Interviewer: The target is an efflux RND transporter permease subunit from Klebsiella, possibly just one domain of it: PNIAQTQVKLIPKAPGMTPEEVESRVITPIEQEMLGIPNQAILRSAAKYAIADITIDFTDGTDIYWARQQVAERLSGVMGDLP

The starting nanobody, numbered sequentially along its chain, is: QVQLVESGGGLVQAGDSLRLSCAASGRTLSDYTVAWFRQAPGKEREFVAAIIWSEDRKYYADSVRGRFTISKDNAKNTVNLRMNSLKSEDTAIYYCAARESRPRTISVRPEHYEYWGQGTQVTVSS

Designer: Every structure here is modelled, and every verdict on binding is a prediction from the modelled interface, not a measurement.

Interviewer: The first trial is I106L, in the binder's CDR3. I106 hydrogen-bonds, backbone to backbone, with the target's L43. What happens?

Designer: The predicted effect is neutral, so the starting design remains the parent, our best so far. Leucine keeps that bond and rests against the target's L35 and L43, without a net benefit.

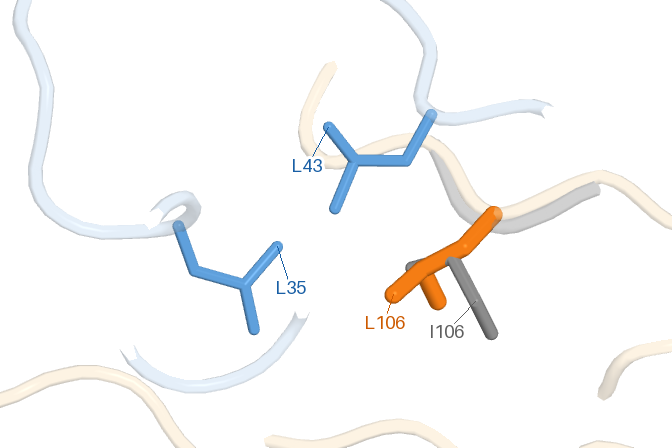
I106L beside target L35 and L43, with the old side chain gray, the new one orange and target residues blue. These views use one predicted model apiece and draw its polar contacts as dashes; the text counts only contacts that most of the models share.

Interviewer: Next come R57N in CDR2 and T105L in CDR3. R57 touches the target's S24 and hydrogen-bonds to its T28, while T105 lies against its R44.

Designer: The pair makes a poorer predicted binder and is dropped. The complex cannot be placed reliably, and neither edit can be blamed individually.

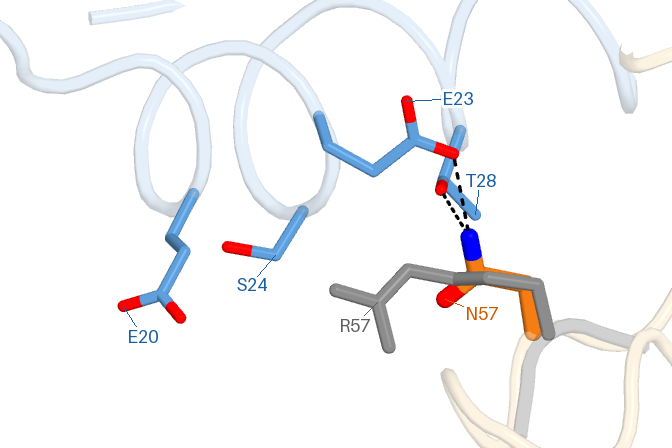
R57N with target E20, E23, S24 and T28.

Interviewer: What about R104G? This CDR3 arginine forms a salt bridge with the target's E31 and bonds to its S45 through both backbone and side chain.

Designer: It is a better predicted binder and becomes the parent. Only the backbone bond survives at 104, but the binder's Y59 and I106 now meet target L43, and its R65 bonds to the backbone of target Q32. Removing a long side chain may let the neighbours settle closer.

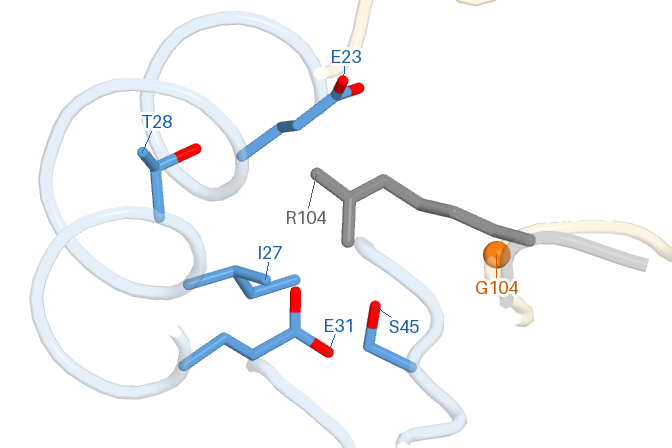
R104G with target E23, I27, T28, E31 and S45.

Interviewer: Then S107K, also in CDR3, where serine only grazes the target's A41 and I42.

Designer: The predicted effect is strongly negative, and the parent stays. No dependable arrangement emerges. Perhaps the loop, as it stands, cannot accommodate lysine.

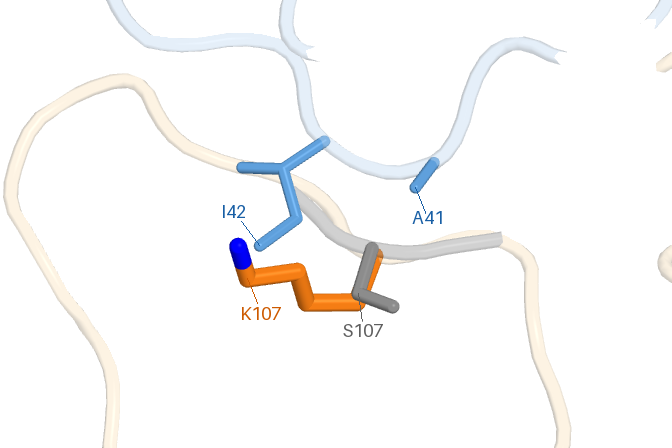
S107K laid onto the parent's pose, near target A41 and I42.

Interviewer: H112Y changes a CDR3 histidine that leans on the target's I42.

Designer: Here the predicted effect is positive, and the edit is carried forward. Tyrosine covers both A41 and I42, and its larger ring probably suits that nonpolar patch. The gain comes despite the binder's Y59 losing touch with target L43, and its V108 losing a backbone bond and close contact with A41.

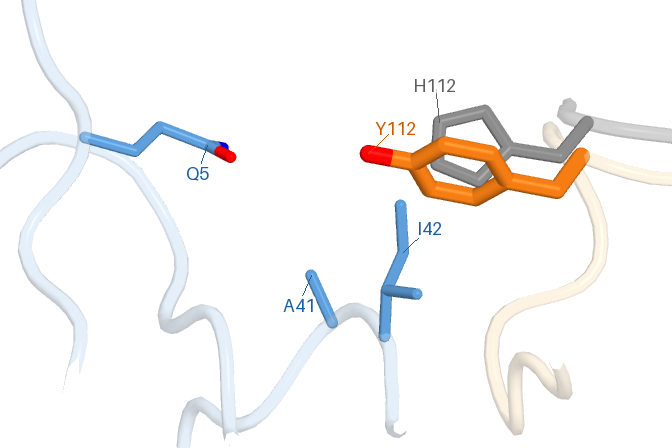
H112Y with target Q5, A41 and I42.

Interviewer: How does G104Y fare? The glycine offers just its backbone bond to the target's S45.

Designer: It gives a much poorer predicted binder, so glycine stays. Tyrosine keeps the bond and adds contact with S45. The contacts don't explain the loss, though bulk here may be unwelcome.

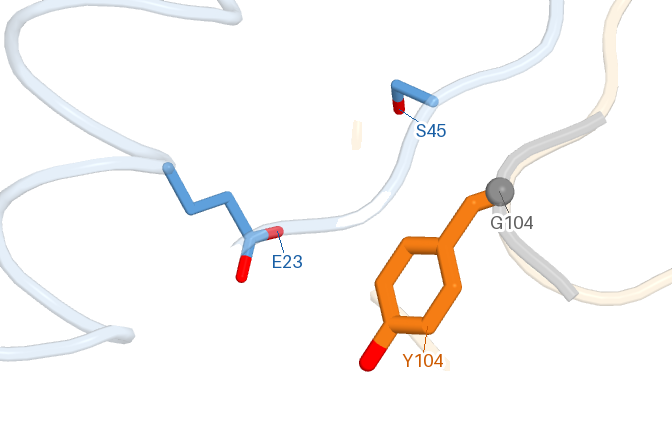
G104Y with target E23 and S45.

Interviewer: And G104R, returning arginine to that same backbone-bonded position?

Designer: The predicted effect is negative, and glycine stays again. R104 regains its salt bridge to target E31 and its extra bond to S45, but the binder's R57, which holds those same partners in the parent, loses them. The arginines appear to compete, which may also explain why glycine helps.

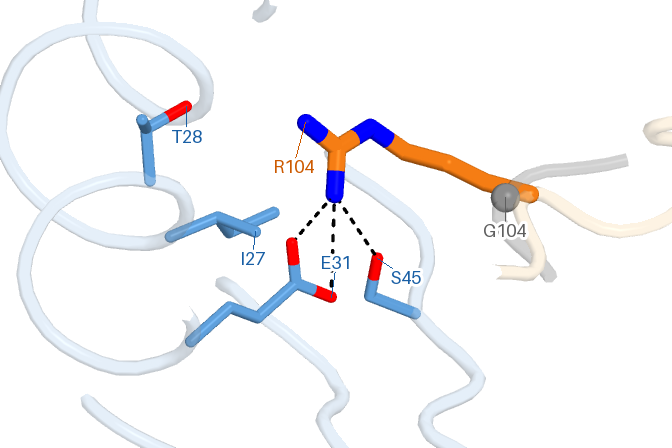
G104R with target I27, T28, E31 and S45.

Interviewer: Now R57S with Y59G, both in CDR2. R57 forms salt bridges with the target's E23 and E31 and bonds to S45. Y59 hydrogen-bonds to E31 and lies against L35.

Designer: That is a far poorer predicted binder, with no trustworthy docking, and it is set aside. Losing both a positive charge and an aromatic ring plausibly strips away the grip on E31, but their shares cannot be separated.

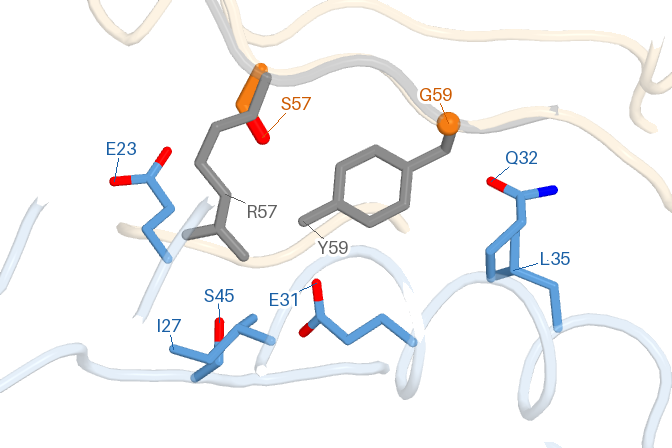
R57S and Y59G laid onto the parent's pose, near target E23, I27, E31, Q32, L35 and S45.

Interviewer: V108Q replaces a CDR3 valine that just brushes the target's L35, Q40 and A41.

Designer: The predicted effect is sharply negative, so valine remains. The binder's placement becomes uncertain. A polar amide may be a poor match for the nonpolar L35 and A41.

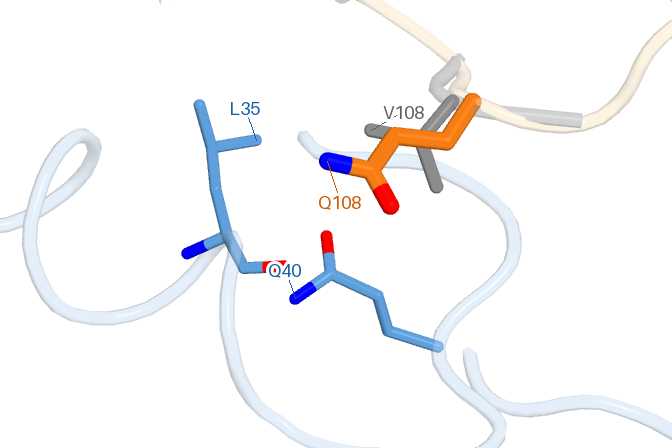
V108Q laid onto the parent's pose, near target L35 and Q40.

Interviewer: What does T105Y do, where threonine rests on the target's R44?

Designer: It makes a much poorer predicted binder and is not kept. The model finds no convincing fit. Since 105 lies between residues whose backbones pair with the target's strand, a large ring might disturb that pairing.

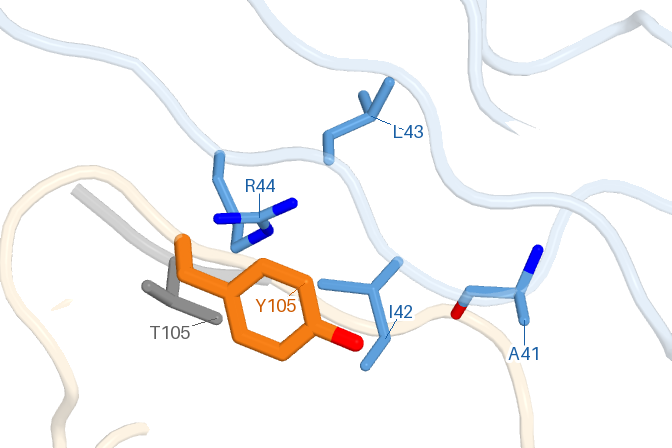
T105Y laid onto the parent's pose, near target A41, I42, L43 and R44.

Interviewer: Next is S107M. In this parent, the serine hydrogen-bonds to the backbone of target A41.

Designer: The predicted effect is strongly negative, leaving the parent unchanged. Methionine lacks the hydroxyl for that bond and meets target L35 and L43 instead, with the binder docked differently. These nonpolar contacts seem to come at the expense of the earlier fit.

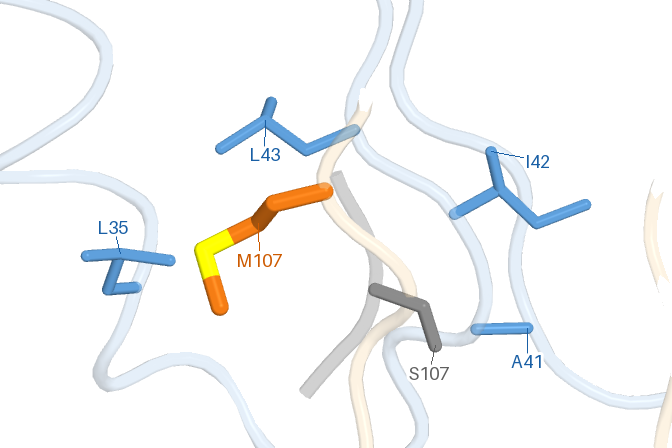
S107M with target L35, A41, I42 and L43.

Interviewer: V108L edits the valine again, with its faint contacts to target L35, Q40 and A41.

Designer: This is a better predicted binder and takes over as the parent. Leucine sits firmly against those residues and restores the backbone bond to A41. The binder's Y59 regains target L43 and its D62 meets G36, although its S107 loses the bond to A41. Leucine probably supplies extra reach without glutamine's polarity.

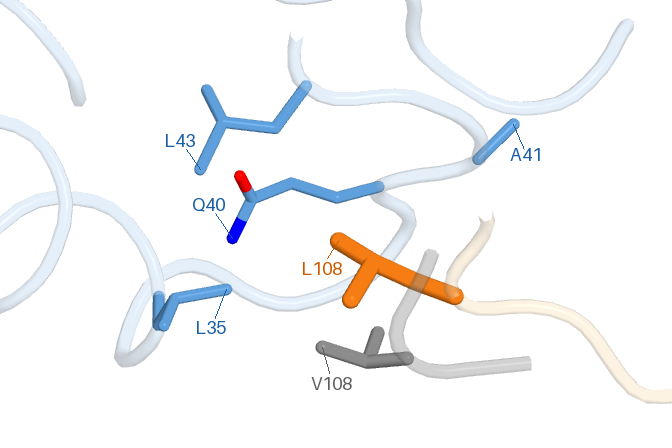
V108L with target L35, Q40, A41 and L43.

Interviewer: Then S107T, with the serine now only skimming target A41.

Designer: A far poorer predicted binder results, so serine stays. Threonine lightly touches target L35 and L43, while the binder's Y60 loses its backbone bond to Q32 and its Y112 loses contact with A41. One added methyl group apparently shifts the interface well beyond its own position.

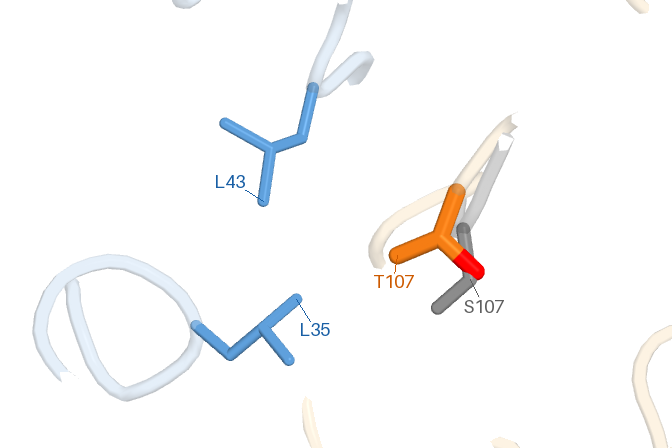
S107T near target L35 and L43, with the old binder laid onto the new pose.

Interviewer: G104F puts phenylalanine where glycine makes its backbone bond to target S45.

Designer: The predicted effect is negative, and the edit is dropped. The bond persists, but the ring gains no contact. With tyrosine and arginine also trailing glycine, large side chains seem ill suited here.

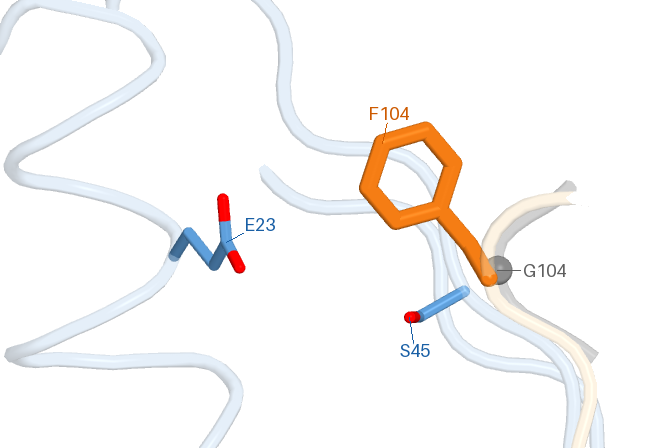
G104F with target E23 and S45.

Interviewer: What of T105N together with Y112W? T105 touches the target's R44, and Y112 covers its A41 and I42.

Designer: Together they give a much poorer predicted binder, and neither is kept. The modelled complex is too uncertain to read. Tryptophan could be too large, or asparagine could unsettle the loop, but neither is tried alone.

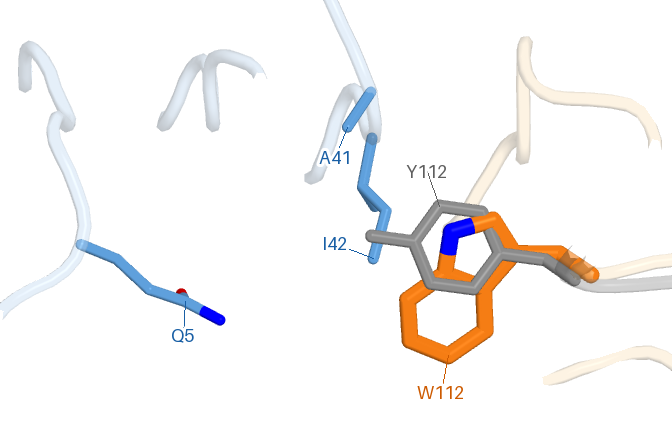
Y112W with target Q5, A41 and I42.

Interviewer: R57Y swaps out the arginine that pairs with the target's E23 and E31 and bonds to S45.

Designer: The predicted effect is heavily negative, so arginine stays. No reliable binding position is found. Tyrosine can hydrogen-bond, but it brings no positive charge, which these glutamates probably call for.

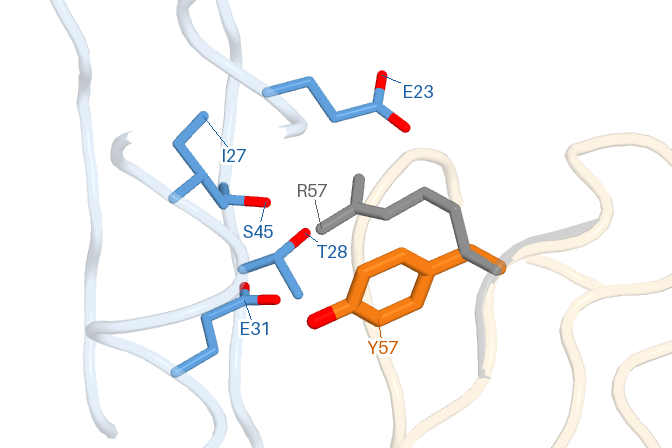
R57Y laid onto the parent's pose, near target E23, I27, T28, E31 and S45.

Interviewer: And T105Q, at the threonine lying against target R44?

Designer: Predicted binding is essentially unchanged, and the parent keeps threonine. Glutamine holds on to R44 and also reaches target I42. A flexible polar chain seems to fit where tyrosine's ring does not, though the added contact brings no clear gain.

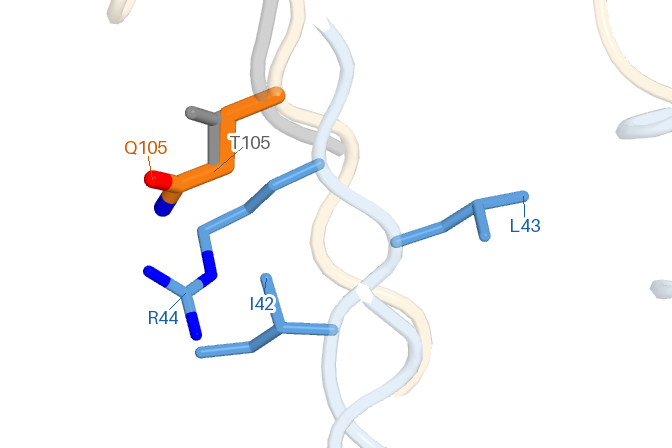
T105Q with target I42, L43 and R44.

Interviewer: R57I puts isoleucine in place of the arginine bridging target E23 and E31.

Designer: It is a far poorer predicted binder and is discarded. Again the docking is unresolved. Isoleucine offers neither charge nor side-chain hydrogen bonds, which supports the idea that this acidic patch needs a positive partner.

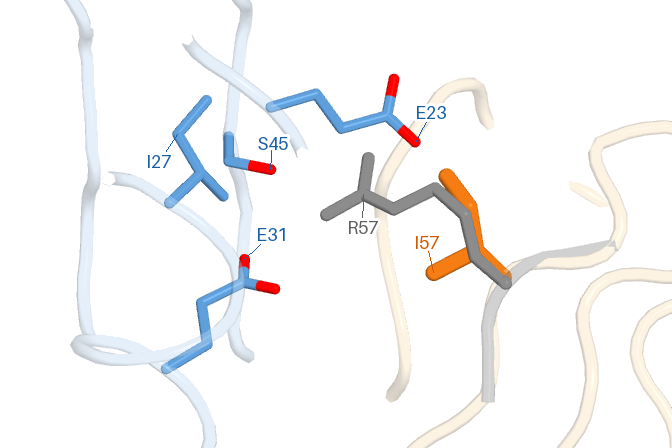
R57I laid onto the parent's pose, near target E23, I27, E31 and S45.

Interviewer: Now I106L and S107K together. I106 touches target L43 and bonds to its backbone, while S107 makes only glancing contact with A41.

Designer: The predicted effect is positive, and the pair is adopted. L106 keeps the backbone bond, though not the close packing, and K107 lies along target I42. On earlier parents, I106L alone is neutral and S107K alone strongly negative. Leucine at 106, or the intervening edits at 108 and 112, may let the loop accommodate lysine, but the contacts don't settle which.

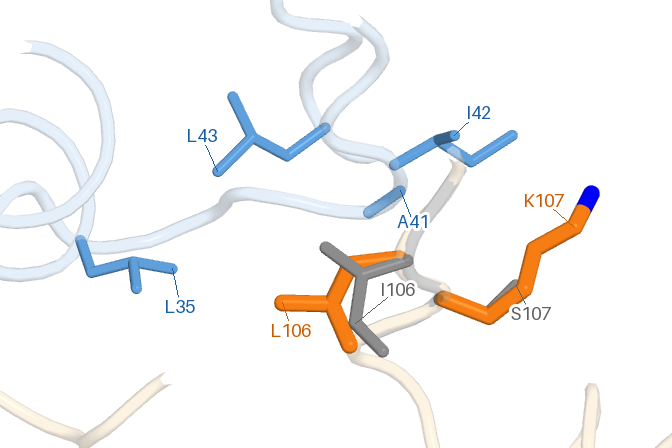
I106L and S107K with target L35, A41, I42 and L43.

Interviewer: Which design is best overall?

Designer: That last one, carrying R104G, I106L, S107K, V108L and H112Y. It is a far better predicted binder than the start, with a confidently modelled interface. Its sequence is: QVQLVESGGGLVQAGDSLRLSCAASGRTLSDYTVAWFRQAPGKEREFVAAIIWSEDRKYYADSVRGRFTISKDNAKNTVNLRMNSLKSEDTAIYYCAARESRPGTLKLRPEYYEYWGQGTQVTVSS

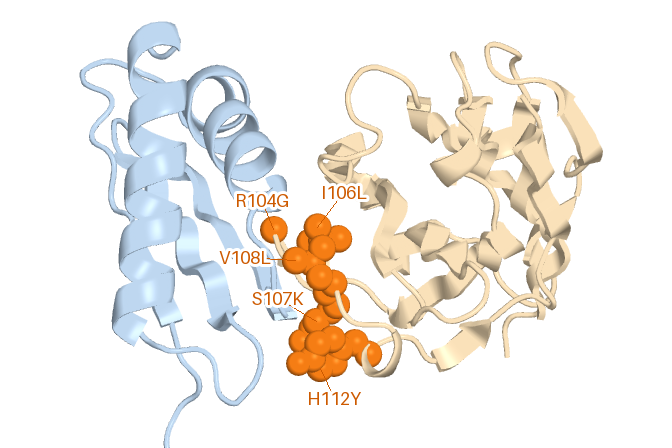
The whole final complex, with the target pale blue, the binder pale orange and side chains that differ from the start as orange spheres.

Interviewer: So what does this target want from a binder?

Designer: The predictions favor a CDR3 that runs along the target's strand, with the backbones of binder residues 104, 106 and 108 bonded to S45, L43 and A41. They favor glycine at 104, leucine at 108 against target L35, Q40 and A41, and tyrosine at 112 over A41 and I42. Threonine or glutamine suits 105, beside target R44.

On the target's helical surface, they favor the binder's R57 between E23 and E31. The binder's Y59, bonded to E31 and touching L35 and L43, and its framework contacts, Y60 with Q32 and R65 with E33, are also present in the best design, though none is tested alone.

They disfavor an uncharged residue at 57, a ring or competing arginine at 104, tyrosine at 105 and polar glutamine at 108. Position 107 appears to depend on its neighbours: every lone replacement of serine lowers predicted binding, and lysine is favored only in the design that also has L106, L108 and Y112.